The starting design was a 73-residue minibinder that laid a sheet of β-strands against the strands of its target, the sensory rhodopsin transducer from Pseudomonadota. All structures and outcomes described here were computed, and none was tested by experiment.

Target sequence: MSEALGKKVWAFPDAFLPAKGHPYKTTNHGDQFSHESLCIINYDKNSAEIVLDFLYEDQDPIENYIFTMKGKRSIHLRLDDIEINNQKLPREKPYSIVLKSNINVVAQLSRLDTTSEHNAFMTAMGWGSDV

Starting binder: GVEAEAMNLGDDRALVRLSDGDHVLAMVIKKKGDSFEQLAIDPNASEESIEYFSQYIIEYEKNGDEWTVTVSN

Modelled complex:
């Protein structure tokens, strides 16, 4: 079998949801506020089943966010919009993300911070690991 | 027939995927002592697929990091 694109396990050591901040308006969209997006490619024909666990410095992990991603698709999951046990992820707390998928994917984390007059944009590729 | 797959997630947890034709259902299962508990289900799973798999009995076994999922009617 040919090597598939990506890995089944990804780590993002440095994640952070800033305070909501003030609105930042782009030319083609409404107001944008601070957020993080988990950007994922599934280049396989088969769907991917993905589980996210979130690790914190001073609290127990928030675990078991599961979703399905269709084959041959790209998604941009807004981490400020997800809910686990009817709770959103806390803002202003450093955390890490571990992604596990039943098939190979490629993952990247992006952050917009609108808490100051100088909006900040960050992006980082995940660390892919063999299982 | 129904295909079942499991991927070990650590901490006595597995990602379990059931599939049969167009129906797919993914769950996180945890072993607690001698029993198993569903910790999560894909929130976007279709009602059709959930109902489809409700007709089956799903049994789990864990041996170290290896999981076995048995589906019967």
């Amino acid at each position: 079998m040919s090597e598939a694109l990506g890995k089944k396990v990804w780590a993002f050591p440095d994640a952070f949801l800033p305070a909501k901040g003030h609105p930042y308006k782009t030319t083609n969209h409404g107001d944008q506020f601070s957020h993080e997006s988990l950007c994922i490619i599934n280049y396989d024909k088969n769907s991917a089943e993905i589980v996210l666990d979130f690790l914190y410095e001073d609290q127990d992990p928030i675990e078991n966010y599961i979703f399905t991603m269709k084959g041959k698709r790209s998604i941009h999951l807004r981490l400020d919009d997800i809910e686990i046990n009817n709770q959103k992820l806390p803002r202003e707390k450093p955390y890490s993300i571990v992604l596990k998928s039943n098939i190979n994917v490629v993952a990247q984390l992006s952050r917009l911070d609108t808490t100051s007059e100088h909006n900040a944009f960050m992006t980082a590729m995940g660390w892919g690991s063999d299982v | 027939g129904v295909e079942a797959e499991a991927m070990n997630l650590g901490d006595d947890r597995a990602l379990v995927r059931l599939s049969d034709g167009d129906h797919v259902l993914a769950m996180v299962i945890k072993k607690k002592g001698d029993s198993f508990e569903q910790l999560a289900i894909d929130p976007n799973a279709s009602e059709e697929s959930i109902e489809y798999f409700s007709q089956y009995i799903i049994e789990y076994e864990k041996n170290g990091d290896e999981w076995t999922v048995t589906v019967s009617n």

The binder's L9, L15 and V28 gathered around the target's V51, while its R13 and R17 formed salt bridges with the target's D53 and E49. At one edge, a binder loop carrying D42 and P43 lay along the target's I66, F67 and T68. Each round mutated the current lead, the best design so far, and was judged against it.

The first round tried R17→V + A40→T. R17 had packed and paired with the target's E49, and A40 had rested on its N64. Predicted affinity stayed about level. Both new side chains kept the same partners, although the salt bridge disappeared and the binder's L39 lost touch with N64. The charge pair seemed dispensable, at least in this combination. The starting design remained the lead.

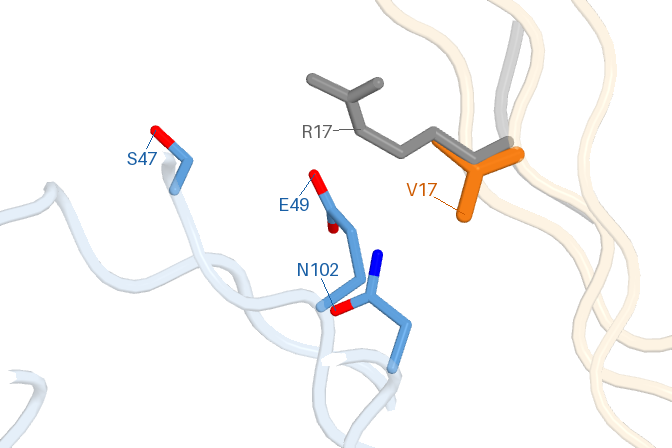
R17→V near the target's S47, E49 and N102, with the old side chain gray, the new one orange and target residues blue. Each close-up shows one of several predicted models, with close polar atoms joined by dashes; only those that persist from model to model count as bonds in the text.

L9→P replaced a first-strand leucine that touched the target's V51 and K100 and hydrogen-bonded to K100 through its backbone. The variant was a poorer predicted binder. Proline kept those contacts, but elsewhere the binder's A26 left E49 and its V28 left V51. Proline fits β-strands badly and may have shifted the sheet.

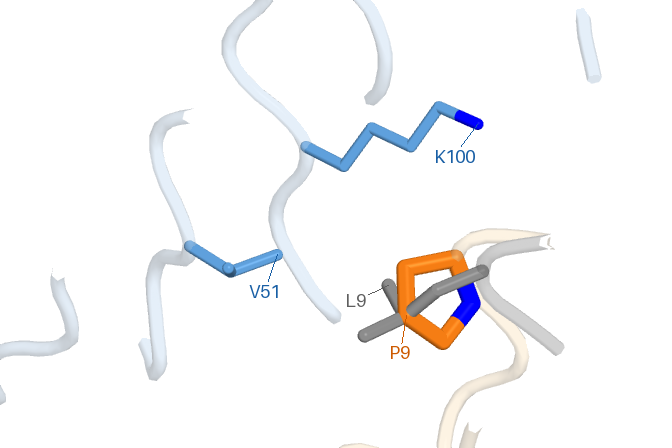
L9→P beside the target's V51 and K100.

Next came A40→L, enlarging the small fourth-strand residue that faced the target's N64. The design became far less likely to bind, by the model, which could no longer place it reliably. Since threonine had been tolerated, this site probably had room for a little extra bulk but not for leucine.

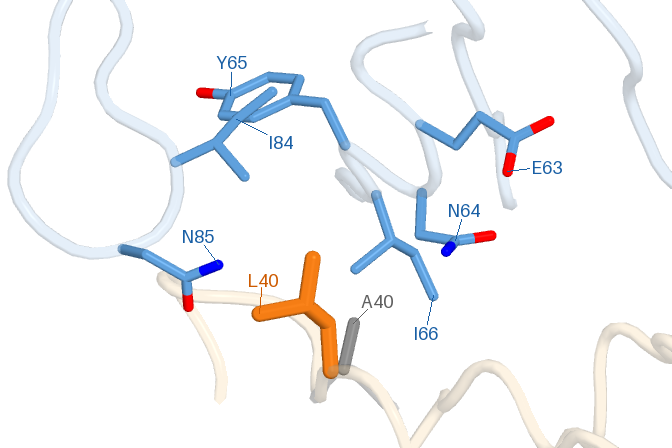
A40→L with the target's E63 to I66, I84 and N85.

V28→L lengthened a third-strand side chain lying against the target's V51 and N64. Predicted affinity fell sharply, and no dependable binding arrangement emerged. Valine's compact, β-branched shape suits a strand, and leucine may have reached too far into a closely packed spot.

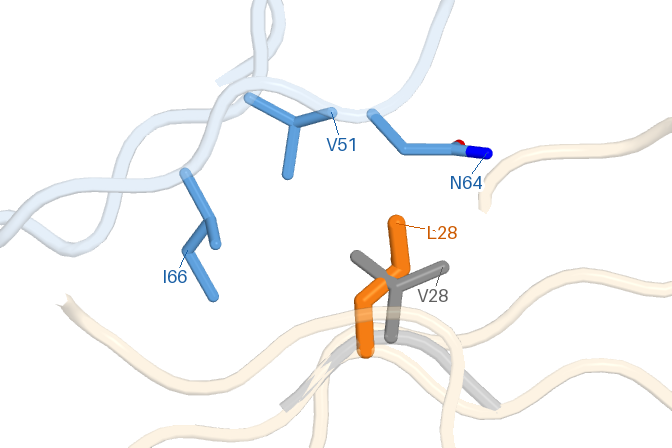
V28→L among the target's V51, N64 and I66.

With M7→Y, an aromatic ring replaced the methionine touching the target's S101. The model saw little difference in binding. Tyrosine leaned on neighboring N102 instead, apparently trading one peripheral contact for another, and was not kept.

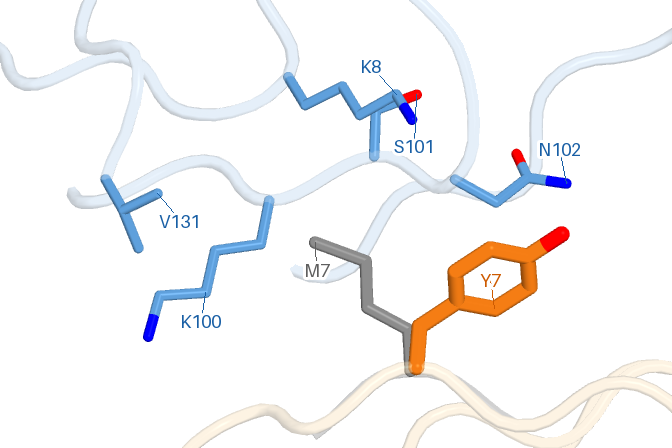
M7→Y near the target's K100, S101 and N102.

The following round combined R13→Y + M27→T. R13 had supplied a salt bridge to the target's D53 and a hydrogen bond to N64, whereas M27 only grazed I66. The pair was predicted to impair binding severely, leaving the binder's position uncertain. Loss of arginine's polar bonds was a plausible cause, but the two mutations were never separated.

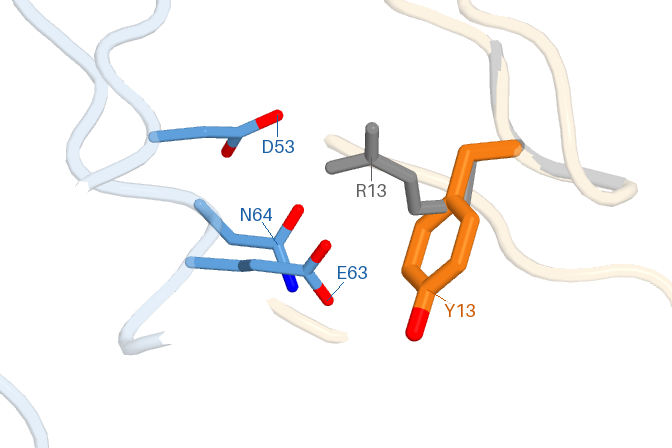
R13→Y by the target's D53, E63 and N64, with the variant superimposed on the earlier design's pose.

L15→F + P43→V altered a leucine lying on the target's E49 and V51 and a loop proline lying on its I66. The variant scored about even with the current lead. Phenylalanine reached additionally to I66 and N102. Valine touched Y65 and F67 and formed a backbone-to-backbone hydrogen bond with I66, while the binder's N44 bonded to the backbone of T68. The contacts did not explain why these additions brought no gain, and neither mutation was retained.

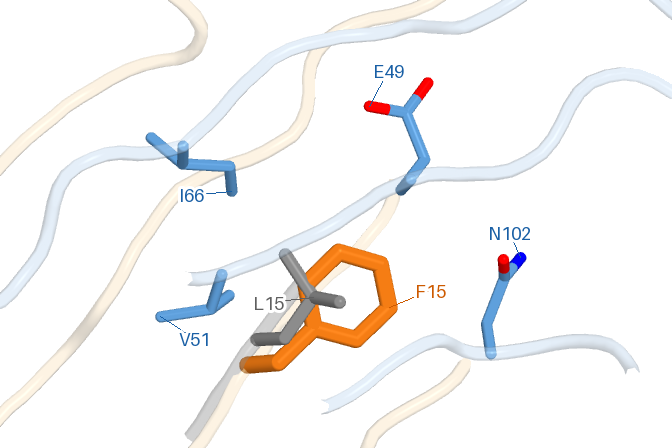
L15→F with the target's E49, V51, I66 and N102.

D11→N removed a negative charge from a binder loop close to the target's acidic E63. Predicted binding was essentially unchanged. Asparagine hardly reached E63, suggesting that any repulsion there had been weak, and aspartate stayed.

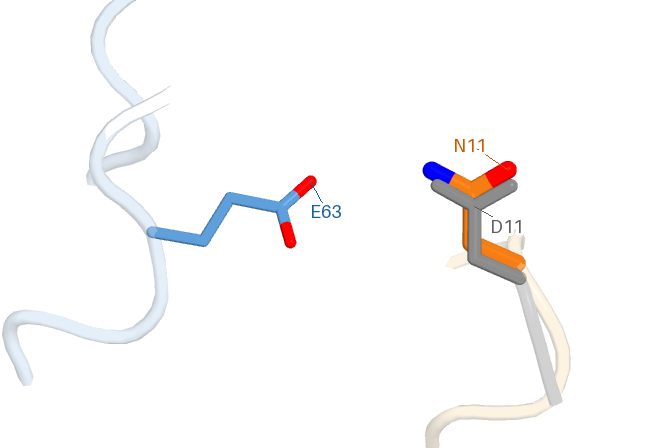
D11→N opposite the target's E63.

P43→K returned to the loop proline on the target's I66. This variant was a better predicted binder and became the current lead. Lysine lay against Y65, its backbone bonded to that of I66, and the binder's N44 gained a bond to the backbone of T68. Unlike proline, lysine has a backbone NH to offer a neighboring strand. However, the valine variant had made the same bonds without a net gain, so either lysine's long, charged side chain also mattered or L15→F had masked a benefit.

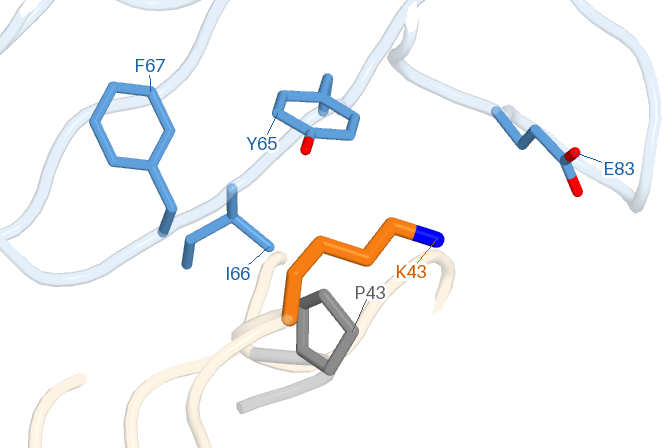
P43→K alongside the target's Y65, I66, F67 and E83.

L9→F + L39→T changed the leucine on the target's V51 and K100 and another on its N64. The design was less likely to bind, by the model. Phenylalanine kept the old contacts and threonine hydrogen-bonded to N64, but the binder's L15 moved from V51 toward N102 and its M7 left S101. The ring may have crowded the packing around V51, though threonine could also have been responsible.

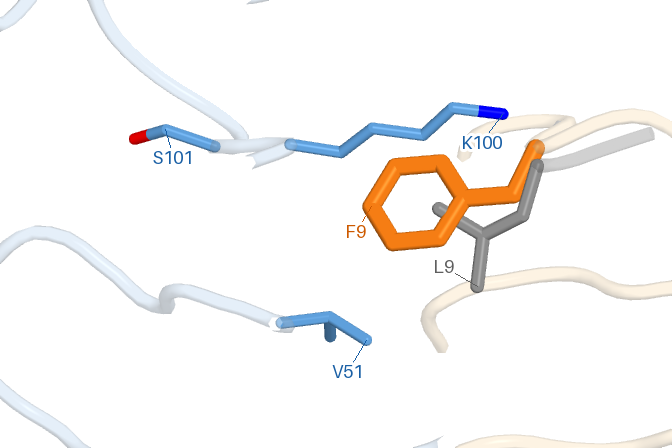
L9→F with the target's V51, K100 and S101.

R17→I exchanged the arginine paired with the target's E49 for a branched hydrocarbon. Predicted affinity held steady, and the current lead stood. Isoleucine touched E49 and N102, with small contact shifts elsewhere. As with valine, packing appeared able to stand in for this salt bridge.

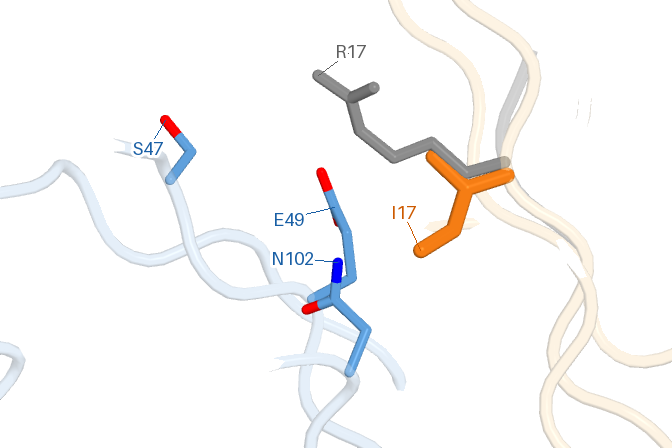
R17→I near the target's S47, E49 and N102.

D42→S concerned a loop aspartate that touched the target's F67 and hydrogen-bonded to T68, but sat near negatively charged E49. The mutation was predicted to improve binding and was carried forward. Serine kept the bonds to both the side chain and backbone of T68, and the binder's N44 now packed on T68 too. The likely benefit was shedding a repulsive charge while preserving useful hydrogen bonds.

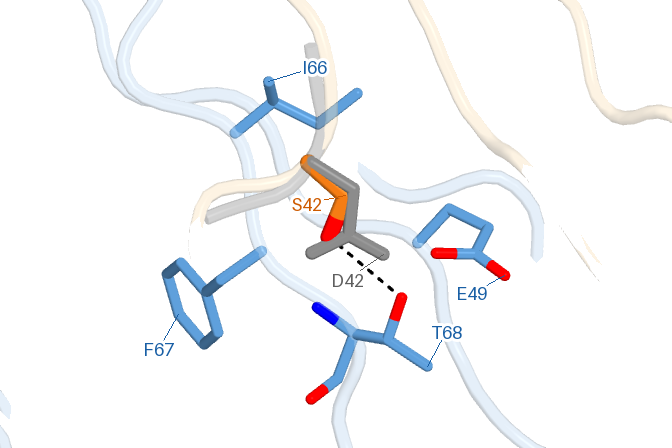
D42→S with the target's E49, I66, F67 and T68.

S42→L then put a hydrophobic residue in place of the serine bonded to the target's T68. It scored below the current lead. Leucine touched I66, F67 and T68 but formed no hydrogen bonds, and the binder's N44 lost its hold on T68 while its R17 stopped packing on E49. Neutrality alone was evidently not enough, and the position seemed to need a small polar group.

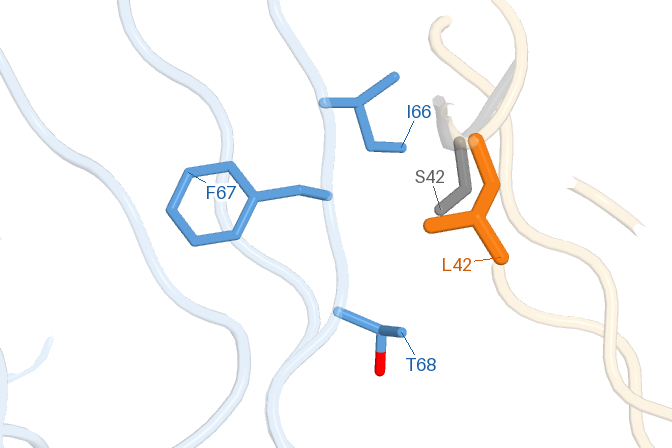
S42→L against the target's I66, F67 and T68.

In K43→P + N44→F, both original residues had hydrogen-bonded to the target's backbone, K43 at I66 and N44 at T68. Predicted affinity dropped steeply. Proline packed on I66 and phenylalanine on F67 and T68, but both bonds were gone. Nonpolar contact seemed a poor substitute along this strand, although phenylalanine's share of the loss was not isolated.

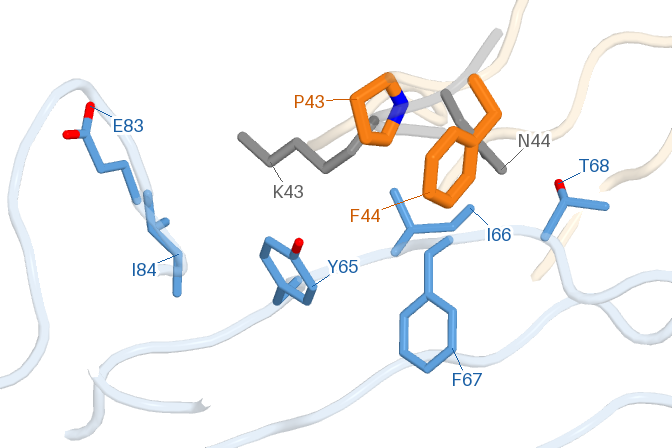
K43→P + N44→F along the target's Y65 to T68, with E83 and I84.

E3→K + L39→V reversed the charge of a residue with no lasting target contact and shortened the leucine on the target's N64. The variant was more likely to bind, by the model, and became the current lead. K3 made no stable contact either, V39 only brushed N64, and the binder's L15 lost contact with I66, so the contacts offered no explanation. A less negative binder might suit this acidic surface, or valine might favor the strand, but neither mutation could be credited alone.

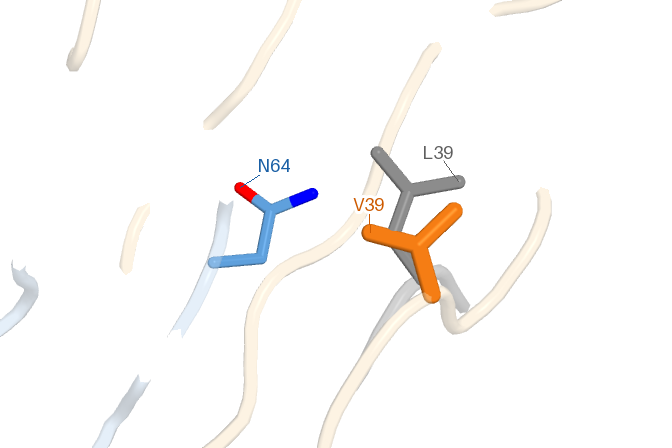
L39→V beside the target's N64.

W67→Y swapped aromatic residues on the binder's sixth strand, where tryptophan made no sustained contact with the target. The prediction scarcely moved. Tyrosine also stayed clear of the interface, and the mutation was not adopted.

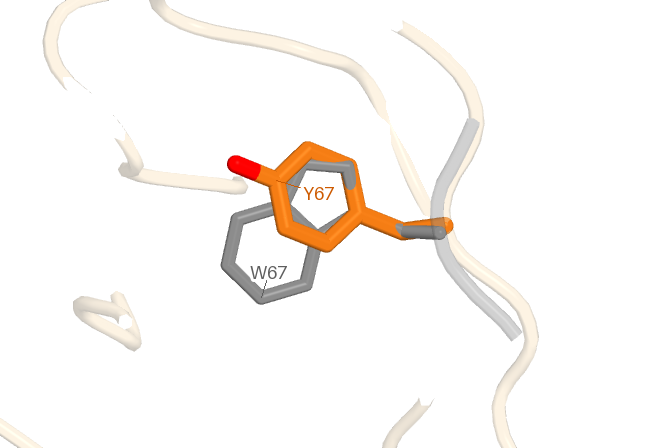
W67→Y, with no target residue close enough to be drawn.

The best design overall carried E3→K + L39→V + D42→S + P43→K. It was a far better predicted binder than the start, with a confidently modelled interface in which K43 also bonded to the backbone of the target's E83.

Final binder: GVKAEAMNLGDDRALVRLSDGDHVLAMVIKKKGDSFEQVAISKNASEESIEYFSQYIIEYEKNGDEWTVTVSN

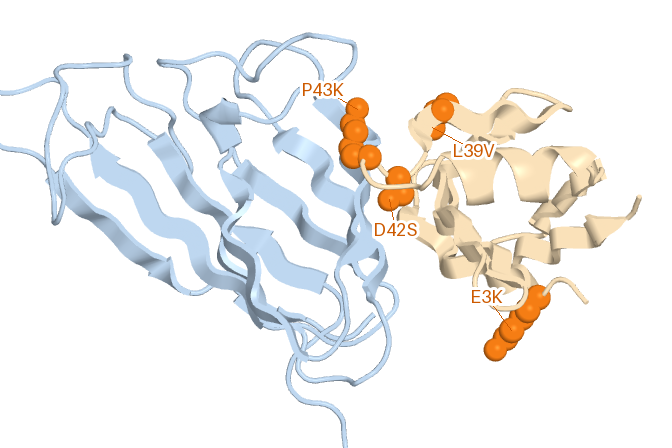
The whole final complex, with the target pale blue, the binder pale orange and side chains that differ from the start as orange spheres.

For this target, the predictions favored a snug nonpolar patch around its V51 and N64: leucine at binder positions 9 and 15, valine at 28 and a small residue at 40. They supported keeping the binder's R13 opposite D53 and N64, though that evidence came from a double mutation. Along the target's I66 to T68, they favored a hydrogen-bonding binder loop, with small, neutral serine at 42, lysine at 43 and asparagine at 44. Binder positions 7, 11 and 17 tolerated the alternatives tried. The choices to avoid were leucine at 28 or 40, proline at 9 or 43, negative charge at 42 near the target's E49, and hydrophobic bulk in place of the loop's hydrogen bonds.